# A minibinder for a putative D-alanine-poly(phosphoribitol) ligase subunit

Our target is the putative D-alanine-poly(phosphoribitol) ligase, subunit 2, from Nitrospirota.

Target sequence: MRTAQETALAKHITEWVKRGRSTNGVDVPDFSEDTDLIAAGILDSRGFIEMMLEVEQQTGNRIDLNDIDPSEFTTIKGLCRCAMSQASPC

Starting binder: SPSPKELIKRFADIILFFEKEIRKLEKESGKKSKKLLKLIKELAEIFKRQMVQNFSEKEQKKIIKEKIKNAKDEEEKEIFEAVLEYVKENN

Co-folded model of the target and the binder:
């Protein structure tokens, strides 16, 4: 079950990734919050970590990768769900 | 912008996550588990290569040794010891 906050975060992160790719002069292919960003070649490892940090900044939460489904690990949906499940950490 | 130290720590956490999942999946059987295992092994290797390529060997070793010292259990320690050897062999 997804909250409106989680959905809005996922939309924000999706747009953030698209903005980063368009400023590099590359056509931004269609992808969704369910796309494996590493396997599809949308982000490299550094870009993926930078996206994780943006999620942490937007939520104020630290992402704990032990709480995420490995099949969704490299998706925006999976990271945003994980970050929102830890509401209001220190 | 994140510091090199912070980025290395995050790479290490991601590598640990993948290596733990690899160990878990190697004990399972089934078509779904084998596909997922292959994917996760490829991702683990990608992150290790990118860590080595993007950061200094000195800082990588410092961070990974700290992770070994602070490991919560024997599995985590073993994984980070293997990561430390990877860093030494690939720089």
């Amino acid at each position: 079950m997804r909250t409106a906050q989680e959905t809005a975060l996922a939309k924000h992160i999706t747009e953030w990734v698209k903005r980063g790719r368009s400023t590099n002069g590359v056509d931004v292919p269609d992808f969704s919050e369910d796309t494996d960003l590493i396997a599809a070649g949308i982000l490299d490892s550094r870009g993926f970590i930078e996206m994780m940090l943006e999620v942490e900044q937007q939520t104020g939460n630290r992402i704990d990768l032990n709480d995420i489904d490995p099949s969704e690990f490299t998706t925006i949906k999976g990271l945003c769900r994980c970050a929102m499940s830890q509401a209001s950490p220190c | 912008s994140p510091s090199p130290k912070e980025l290395i720590k995050r790479f290490a956490d991601i590598i640990l996550f993948f290596e733990k999942e690899i160990r878990k999946l190697e004990k399972e059987s089934g078509k779904k588990s084998k596909k997922l295992l292959k994917l996760i092994k490829e991702l683990a290797e990608i992150f290790k290569r990118q860590m080595v390529q993007n950061f200094s060997e000195k800082e990588q070793k410092k961070i990974i040794k700290e992770k070994i010292k602070n490991a919560k259990d024997e599995e985590e320690k073993e994984i980070f010891e293997a990561v430390l050897e990877y860093v030494k062999e690939n720089n």

Every structure and effect we discuss comes from a computational prediction, and real binding may differ.

## The binder's first two helices

We begin with R10A, in the binder's first helix. With this swap, the modelled complex seems more loosely bound. Alanine removes a long, positively charged side chain, but neither version of the binder settles into a reliable position on the target, so we cannot point to a lost contact. The starting design remains our reference, the best design so far and the one on which the next candidate is built.

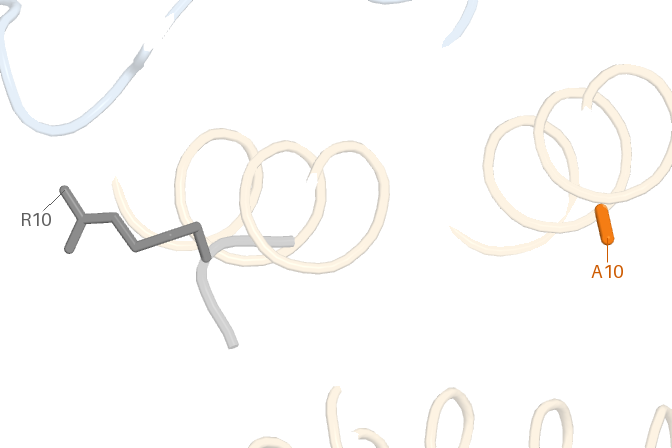
R10A, with the old binder laid onto the new pose and no target residue near enough to draw; in these close-ups the old side chain is gray, the new one orange and target residues blue. Each close-up shows one of several predicted models, with close polar atoms joined by dashes; a bond that most other predictions lack is treated as absent in the text.

Predicted affinity improves after E42K, in the second helix. The binder now takes up a defined position, although K42 itself makes no lasting contact with the target. The target has more acidic than basic residues, so reversing a negative charge may help from a distance, but that is only an inference. We carry E42K forward in the new reference.

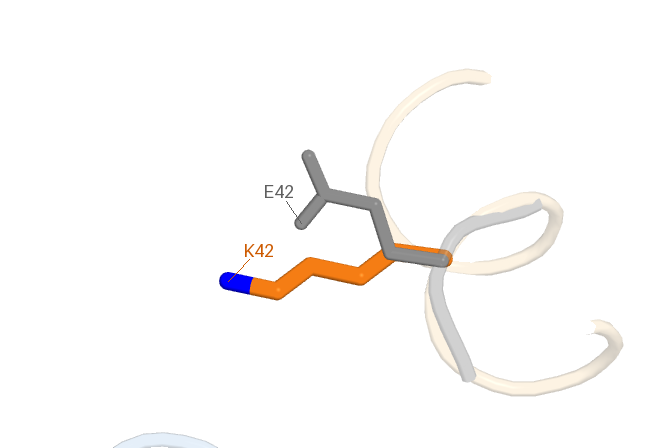
Close-up of E42K, with no target residue close enough to be drawn.

Next, F11Y is expected to weaken the complex. In the reference, the binder's F11 rests against the target's S45, R46 and I49. Tyrosine keeps the ring and adds a hydroxyl, yet the candidate has no dependable placement. The contacts do not tell us why so small a change has this effect, and we keep the reference.

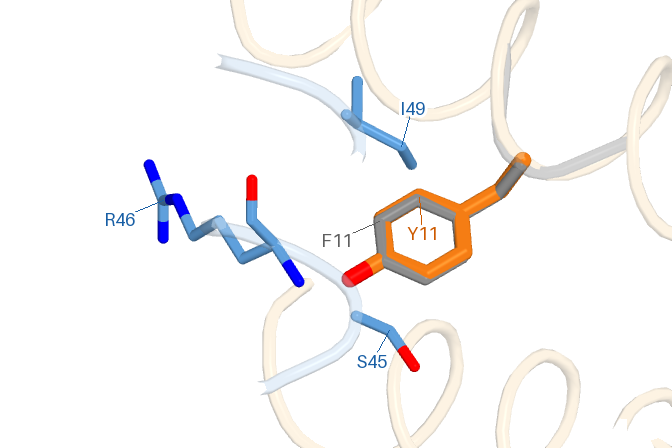
F11Y laid onto the earlier design's pose, beside target residues S45, R46 and I49.

Introduced together into the first helix, D13V/F17M lower the predicted affinity. The binder's D13 only grazes the target's L65, whereas F17 lies across L65, I68, P70 and F73. After the swaps, the model can no longer place the binder with confidence. A flexible methionine may cover that hydrophobic patch less well than a flat ring, but valine also removes a charge and is less comfortable in a helix. We cannot separate these effects, and neither swap is kept.

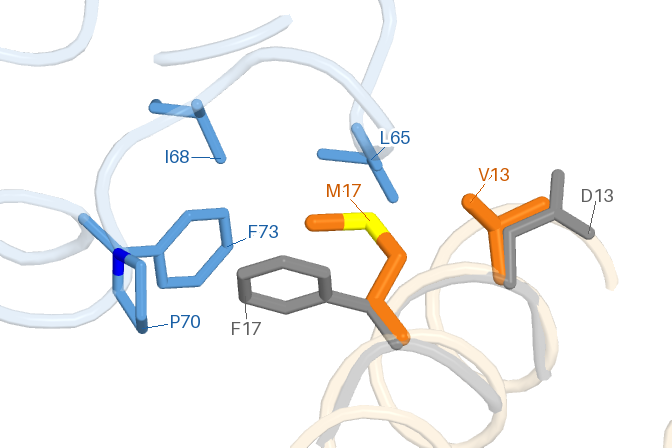
D13V/F17M laid onto the earlier design's pose, with target residues L65, I68, P70 and F73.

With L7V/D13M, the complex again seems more loosely bound in the prediction. Both original residues are peripheral: the binder's L7 brushes the target's R46 and I49, and D13 brushes L65. Such light contacts hardly explain why the binding position becomes uncertain. Like the previous candidate, this one trades the aspartate for a hydrophobic residue, which makes that a suspect, though both times it has company. The reference stands.

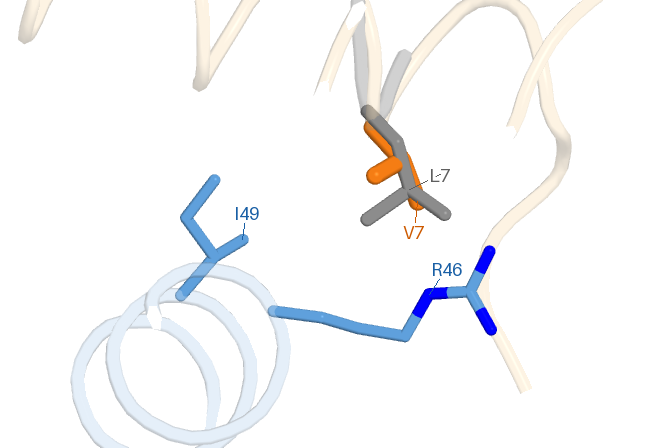
The L7V swap, near target residues R46 and I49.

Computed affinity falls after I14T. The binder's I14 sits against the target's I49, M52 and F73, an entirely hydrophobic group, and with threonine there is no clear docking position. Threonine is branched like isoleucine, but smaller and polar. It probably fills the space less well while bringing a hydroxyl to a surface with little to offer it. We retain I14.

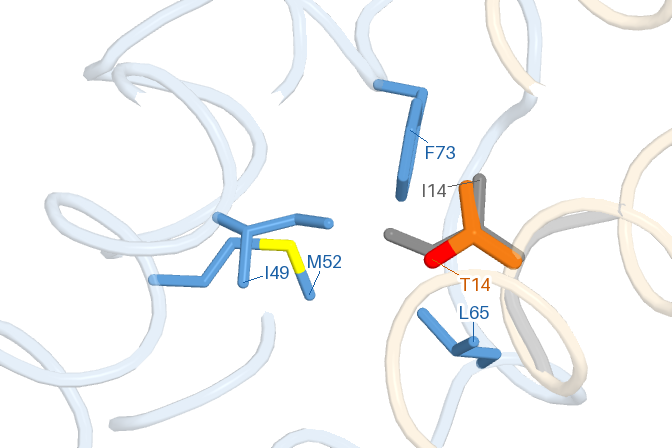
I14T laid onto the earlier design's pose, with target residues I49, M52, L65 and F73.

## Around the target's D36, S45 and R62

Moving to the second helix, we take L39K, which is expected to strengthen the complex greatly. The binder's leucine only skims the target's D36. Lysine forms a salt bridge with that aspartate and a hydrogen bond to the backbone of the target's S71. A carboxylate and an exposed backbone are poor partners for a greasy side chain, so a long polar one plausibly suits this spot much better. L39K joins E42K in the reference.

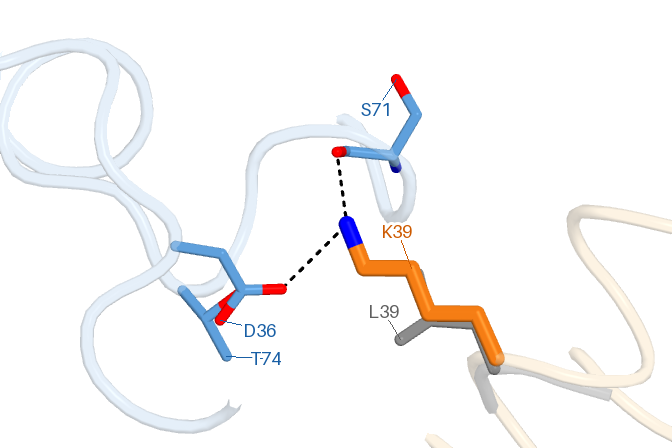
L39K, with target residues D36, S71 and T74.

Made together, E21R/F47T give a predicted affinity that is severely compromised. In the reference, E21 of the binder's first helix leans on the target's P70, while F47 of the second helix covers S45, F48 and I49. The candidate loses its defined placement. Replacing a large aromatic ring with a small polar group is a likely cause, since it would leave hydrophobic surface uncovered, but the charge reversal at position 21 could contribute too. We discard both swaps.

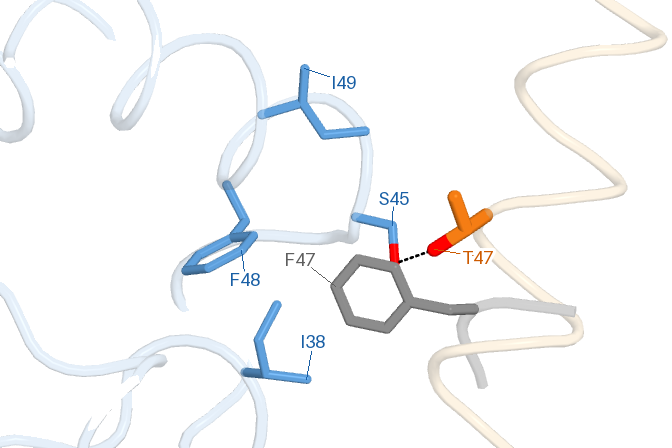
The F47T swap, with target residues I38, S45, F48 and I49.

With D13E, the modelled complex seems about as tightly bound as the reference. The binder's aspartate has only a glancing contact with the target's L65, and the longer glutamate forms a salt bridge with the target's R62. Why is there no gain? An exposed ion pair competes with water, and aspartate already supplies a negative charge in this neighbourhood. Either acid appears acceptable, and we stay with D13.

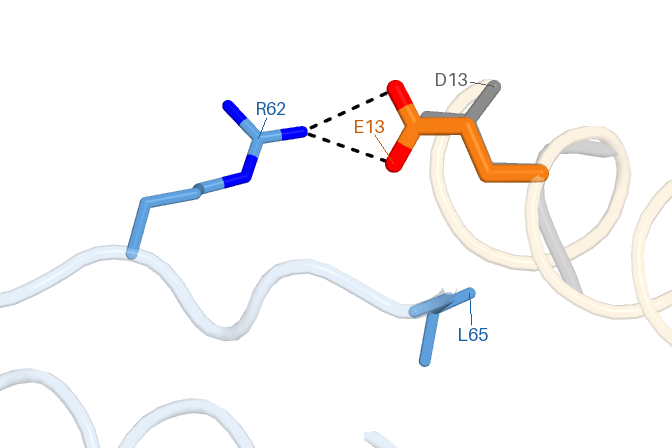
D13E, with target residues R62 and L65.

Predicted affinity is essentially unchanged after K39Q/Q50E. At binder position 39, glutamine gives up the salt bridge and the hydrogen bond, and only brushes the target's D36 and S71. At position 50, glutamate preserves glutamine's packing on the target's S45 and its hydrogen bonds to that serine's side chain and backbone, but brings a negative charge close to the target's D44.

On paper both changes look costly, so the contacts do not explain the result. It does make us cautious about the lysine: the earlier gain may owe as much to replacing leucine with something polar as to the salt bridge itself. The reference keeps K39 and Q50.

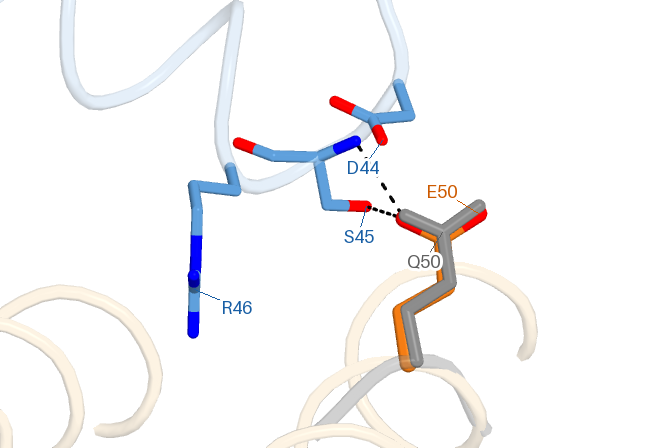
The Q50E swap, with target residues D44, S45 and R46.

Now consider F11Y/E21T, a pair expected to strengthen the complex. Where the binder's F11 simply rests on the target's S45, R46 and I49, Y11 packs against S45 and I49 and makes hydrogen bonds to S45 and to the backbone of R46. T21 leans on the target's P70, as the glutamate does.

The new hydrogen bonds are a tempting explanation, but recall that F11Y alone is predicted to weaken binding in the design that still has L39. Tyrosine may pay off only once the binder is better seated, or the benefit may come from threonine, which removes a negative charge. The credit belongs to the pair, and both swaps enter the reference.

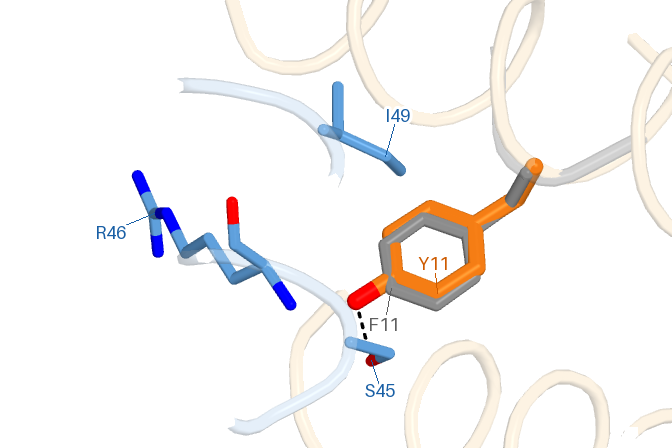
The F11Y swap, with target residues S45, R46 and I49.

## The hydrophobic face and its edges

Introduced into the binder, I14F/Q50H reduce the predicted affinity. F14 keeps isoleucine's contacts with the target's I49, M52 and F73, and extends to F48 and L65. H50 still packs on the target's S45 and hydrogen-bonds to it, but loses glutamine's bond to the backbone.

Neighbouring binder residues adjust as well. R10 picks up the target's M52, K39 trades its hydrogen bond to the S71 backbone for one to T74, and L43 shifts from T74 to F73. The larger ring may be nudging the helices out of place, or the lost bond at position 50 may matter more. Either way, touching more of the target does not guarantee a better design, and we keep the reference.

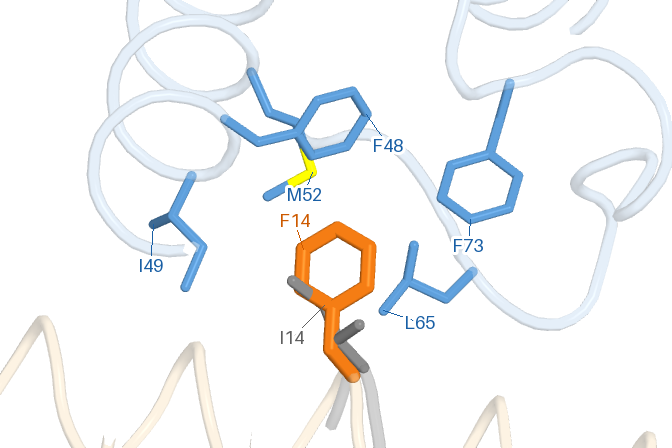
The I14F swap, with target residues F48, I49, M52, L65 and F73.

With L36P, in the second helix, the computed complex seems looser. The binder's L36 lies against P70 and S71 in a target loop, and proline makes no persistent contact there. Proline is shorter and also lacks the backbone NH that a helix uses for hydrogen bonding, so both reach and local shape could suffer. Leucine stays.

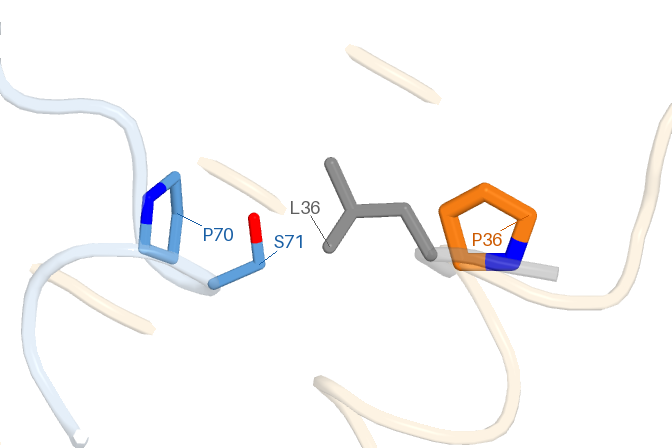
L36P, with target residues P70 and S71.

Expected affinity is about the same after L7A. The binder's leucine only brushes the target's R46 and I49, and alanine still brushes I49. Elsewhere, the binder's S1 gains a hydrogen bond to the target's E50. Position 7 appears to contribute little direct packing, and alanine is well suited to a helix. With no clear gain, we leave the reference as it is.

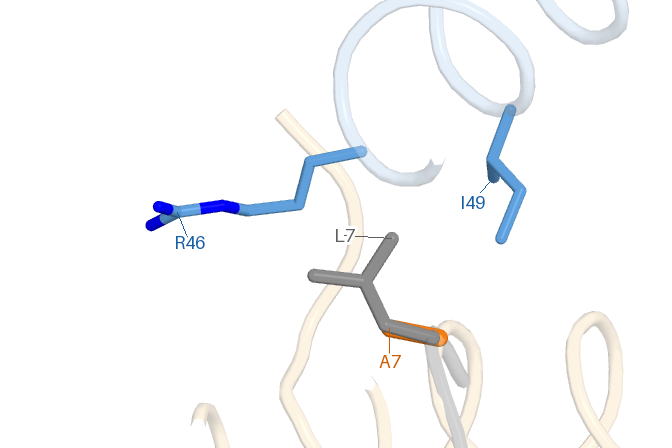
L7A, with target residues R46 and I49.

Back along the first helix, R10W/F17Q are expected to weaken the complex sharply. The binder's R10 rests on the target's I49 and forms a salt bridge with E56, despite lying near the positive R62. Tryptophan spreads over I49, M52, L53 and E56, but cannot make that salt bridge. Meanwhile Q17 keeps the target's L65 and F73 and adds N66, but loses phenylalanine's hold on I68 and P70. The binder's I14 also loses touch with F73.

We have thus removed an ion pair and put a polar amide on a hydrophobic patch, and tryptophan's broader packing apparently does not compensate. We cannot divide the loss between the swaps, and neither is kept.

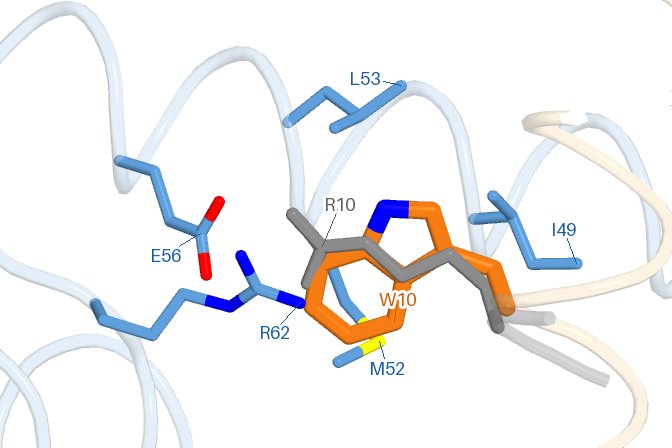
The R10W swap, with target residues I49, M52, L53, E56 and R62.

## The target's loop from P70 to F73

Introduced into the binder, L36F lowers the predicted affinity. Phenylalanine rests on the same target residues as leucine, P70 and S71, but the neighbouring binder residue K39 loses its hydrogen bond to the S71 backbone. The bulkier ring may disturb how the helix meets the loop. Taken with the proline result, this suggests that leucine's size and shape fit here, and we retain it.

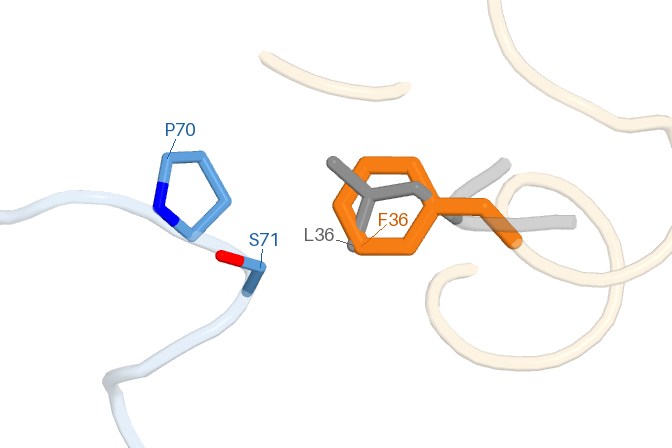
L36F, with target residues P70 and S71.

With F18L/I40V, the modelled complex seems just as tightly bound. L18, in the binder's first helix, packs against the target's F73 much as phenylalanine does. V40, in the second, no longer holds isoleucine's contact with the target's P70. An aromatic ring at position 18 and that particular contact at position 40 both appear dispensable, but the reference does not change.

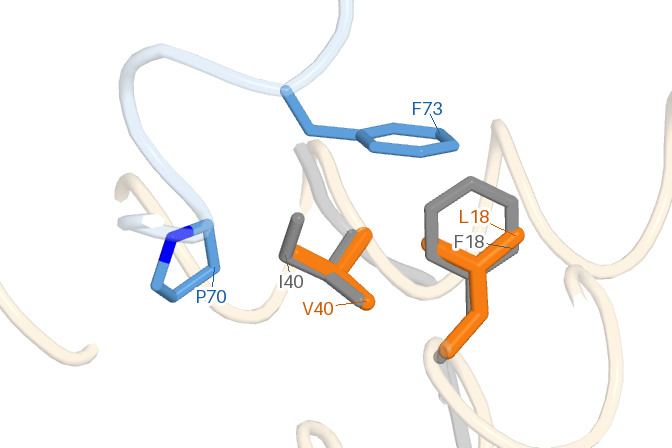
F18L/I40V, with target residues P70 and F73.

Predicted affinity also holds roughly steady after F18V/K72R. The binder's V18 only grazes the target's F73. In a binder loop, K72 lightly touches the target's N66, while arginine makes no lasting contact. At the same time, the binder's I14 gains contact with the target's F48, and L43 with F73. These neighbours may make up for the smaller side chain at position 18. We keep the reference.

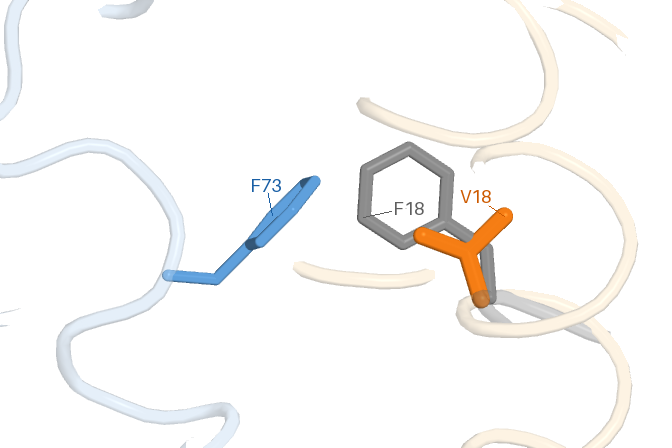
The F18V swap, beside target residue F73.

## The whole interface

The best design overall carries F11Y/E21T/L39K/E42K. It is predicted to bind far better than the starting design, and its interface is now modelled with confidence.

Final binder: SPSPKELIKRYADIILFFEKTIRKLEKESGKKSKKLLKKIKKLAEIFKRQMVQNFSEKEQKKIIKEKIKNAKDEEEKEIFEAVLEYVKENN

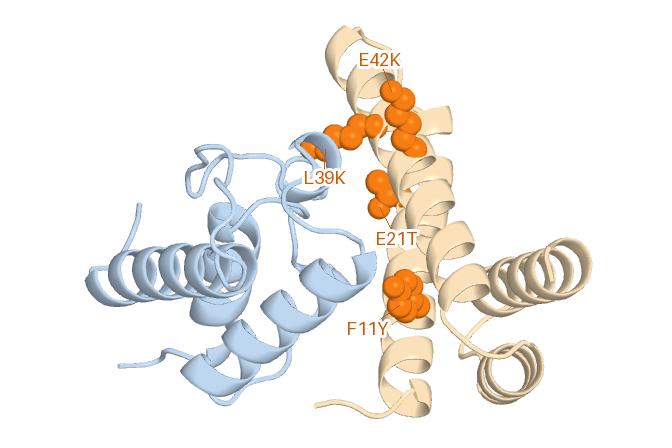
The whole final complex, with the target pale blue, the binder pale orange and the side chains that differ from the start as orange spheres.

So what does this target want? The predictions favor a hydrophobic centre presented by two helices. The binder's I14 meets the target's I49, M52 and F73; F17 covers L65, I68, P70 and F73; F47 rests on S45 and F48; and L43 meets I38 and T74. They favor a medium-sized aliphatic residue at position 14, aromatic rings at 17 and 47, and leucine at 36 against P70 and S71. The evidence for the rings comes only from paired swaps, and position 43 is untested.

Around that centre, the predictions favor polar side chains matched to their partners. The binder's K39 faces the target's D36 and the S71 backbone, although glutamine is tolerated in one pairing. R10 pairs with the target's E56, and D13, in the final model, with R62, where glutamate serves about as well. Q50 and Y11 hydrogen-bond to the target's S45, with tyrosine favored only alongside T21 in a binder that already has K39. Lysine is preferred over glutamate at position 42, even without a direct contact. Binder positions 7, 18, 40 and 72 look more forgiving.

The predictions argue against small or polar replacements in the hydrophobic centre, leucine beside the target's D36, and proline or phenylalanine at binder position 36. They also caution against giving up the charges at positions 10 and 13, and against adding bulk merely to touch more of the target.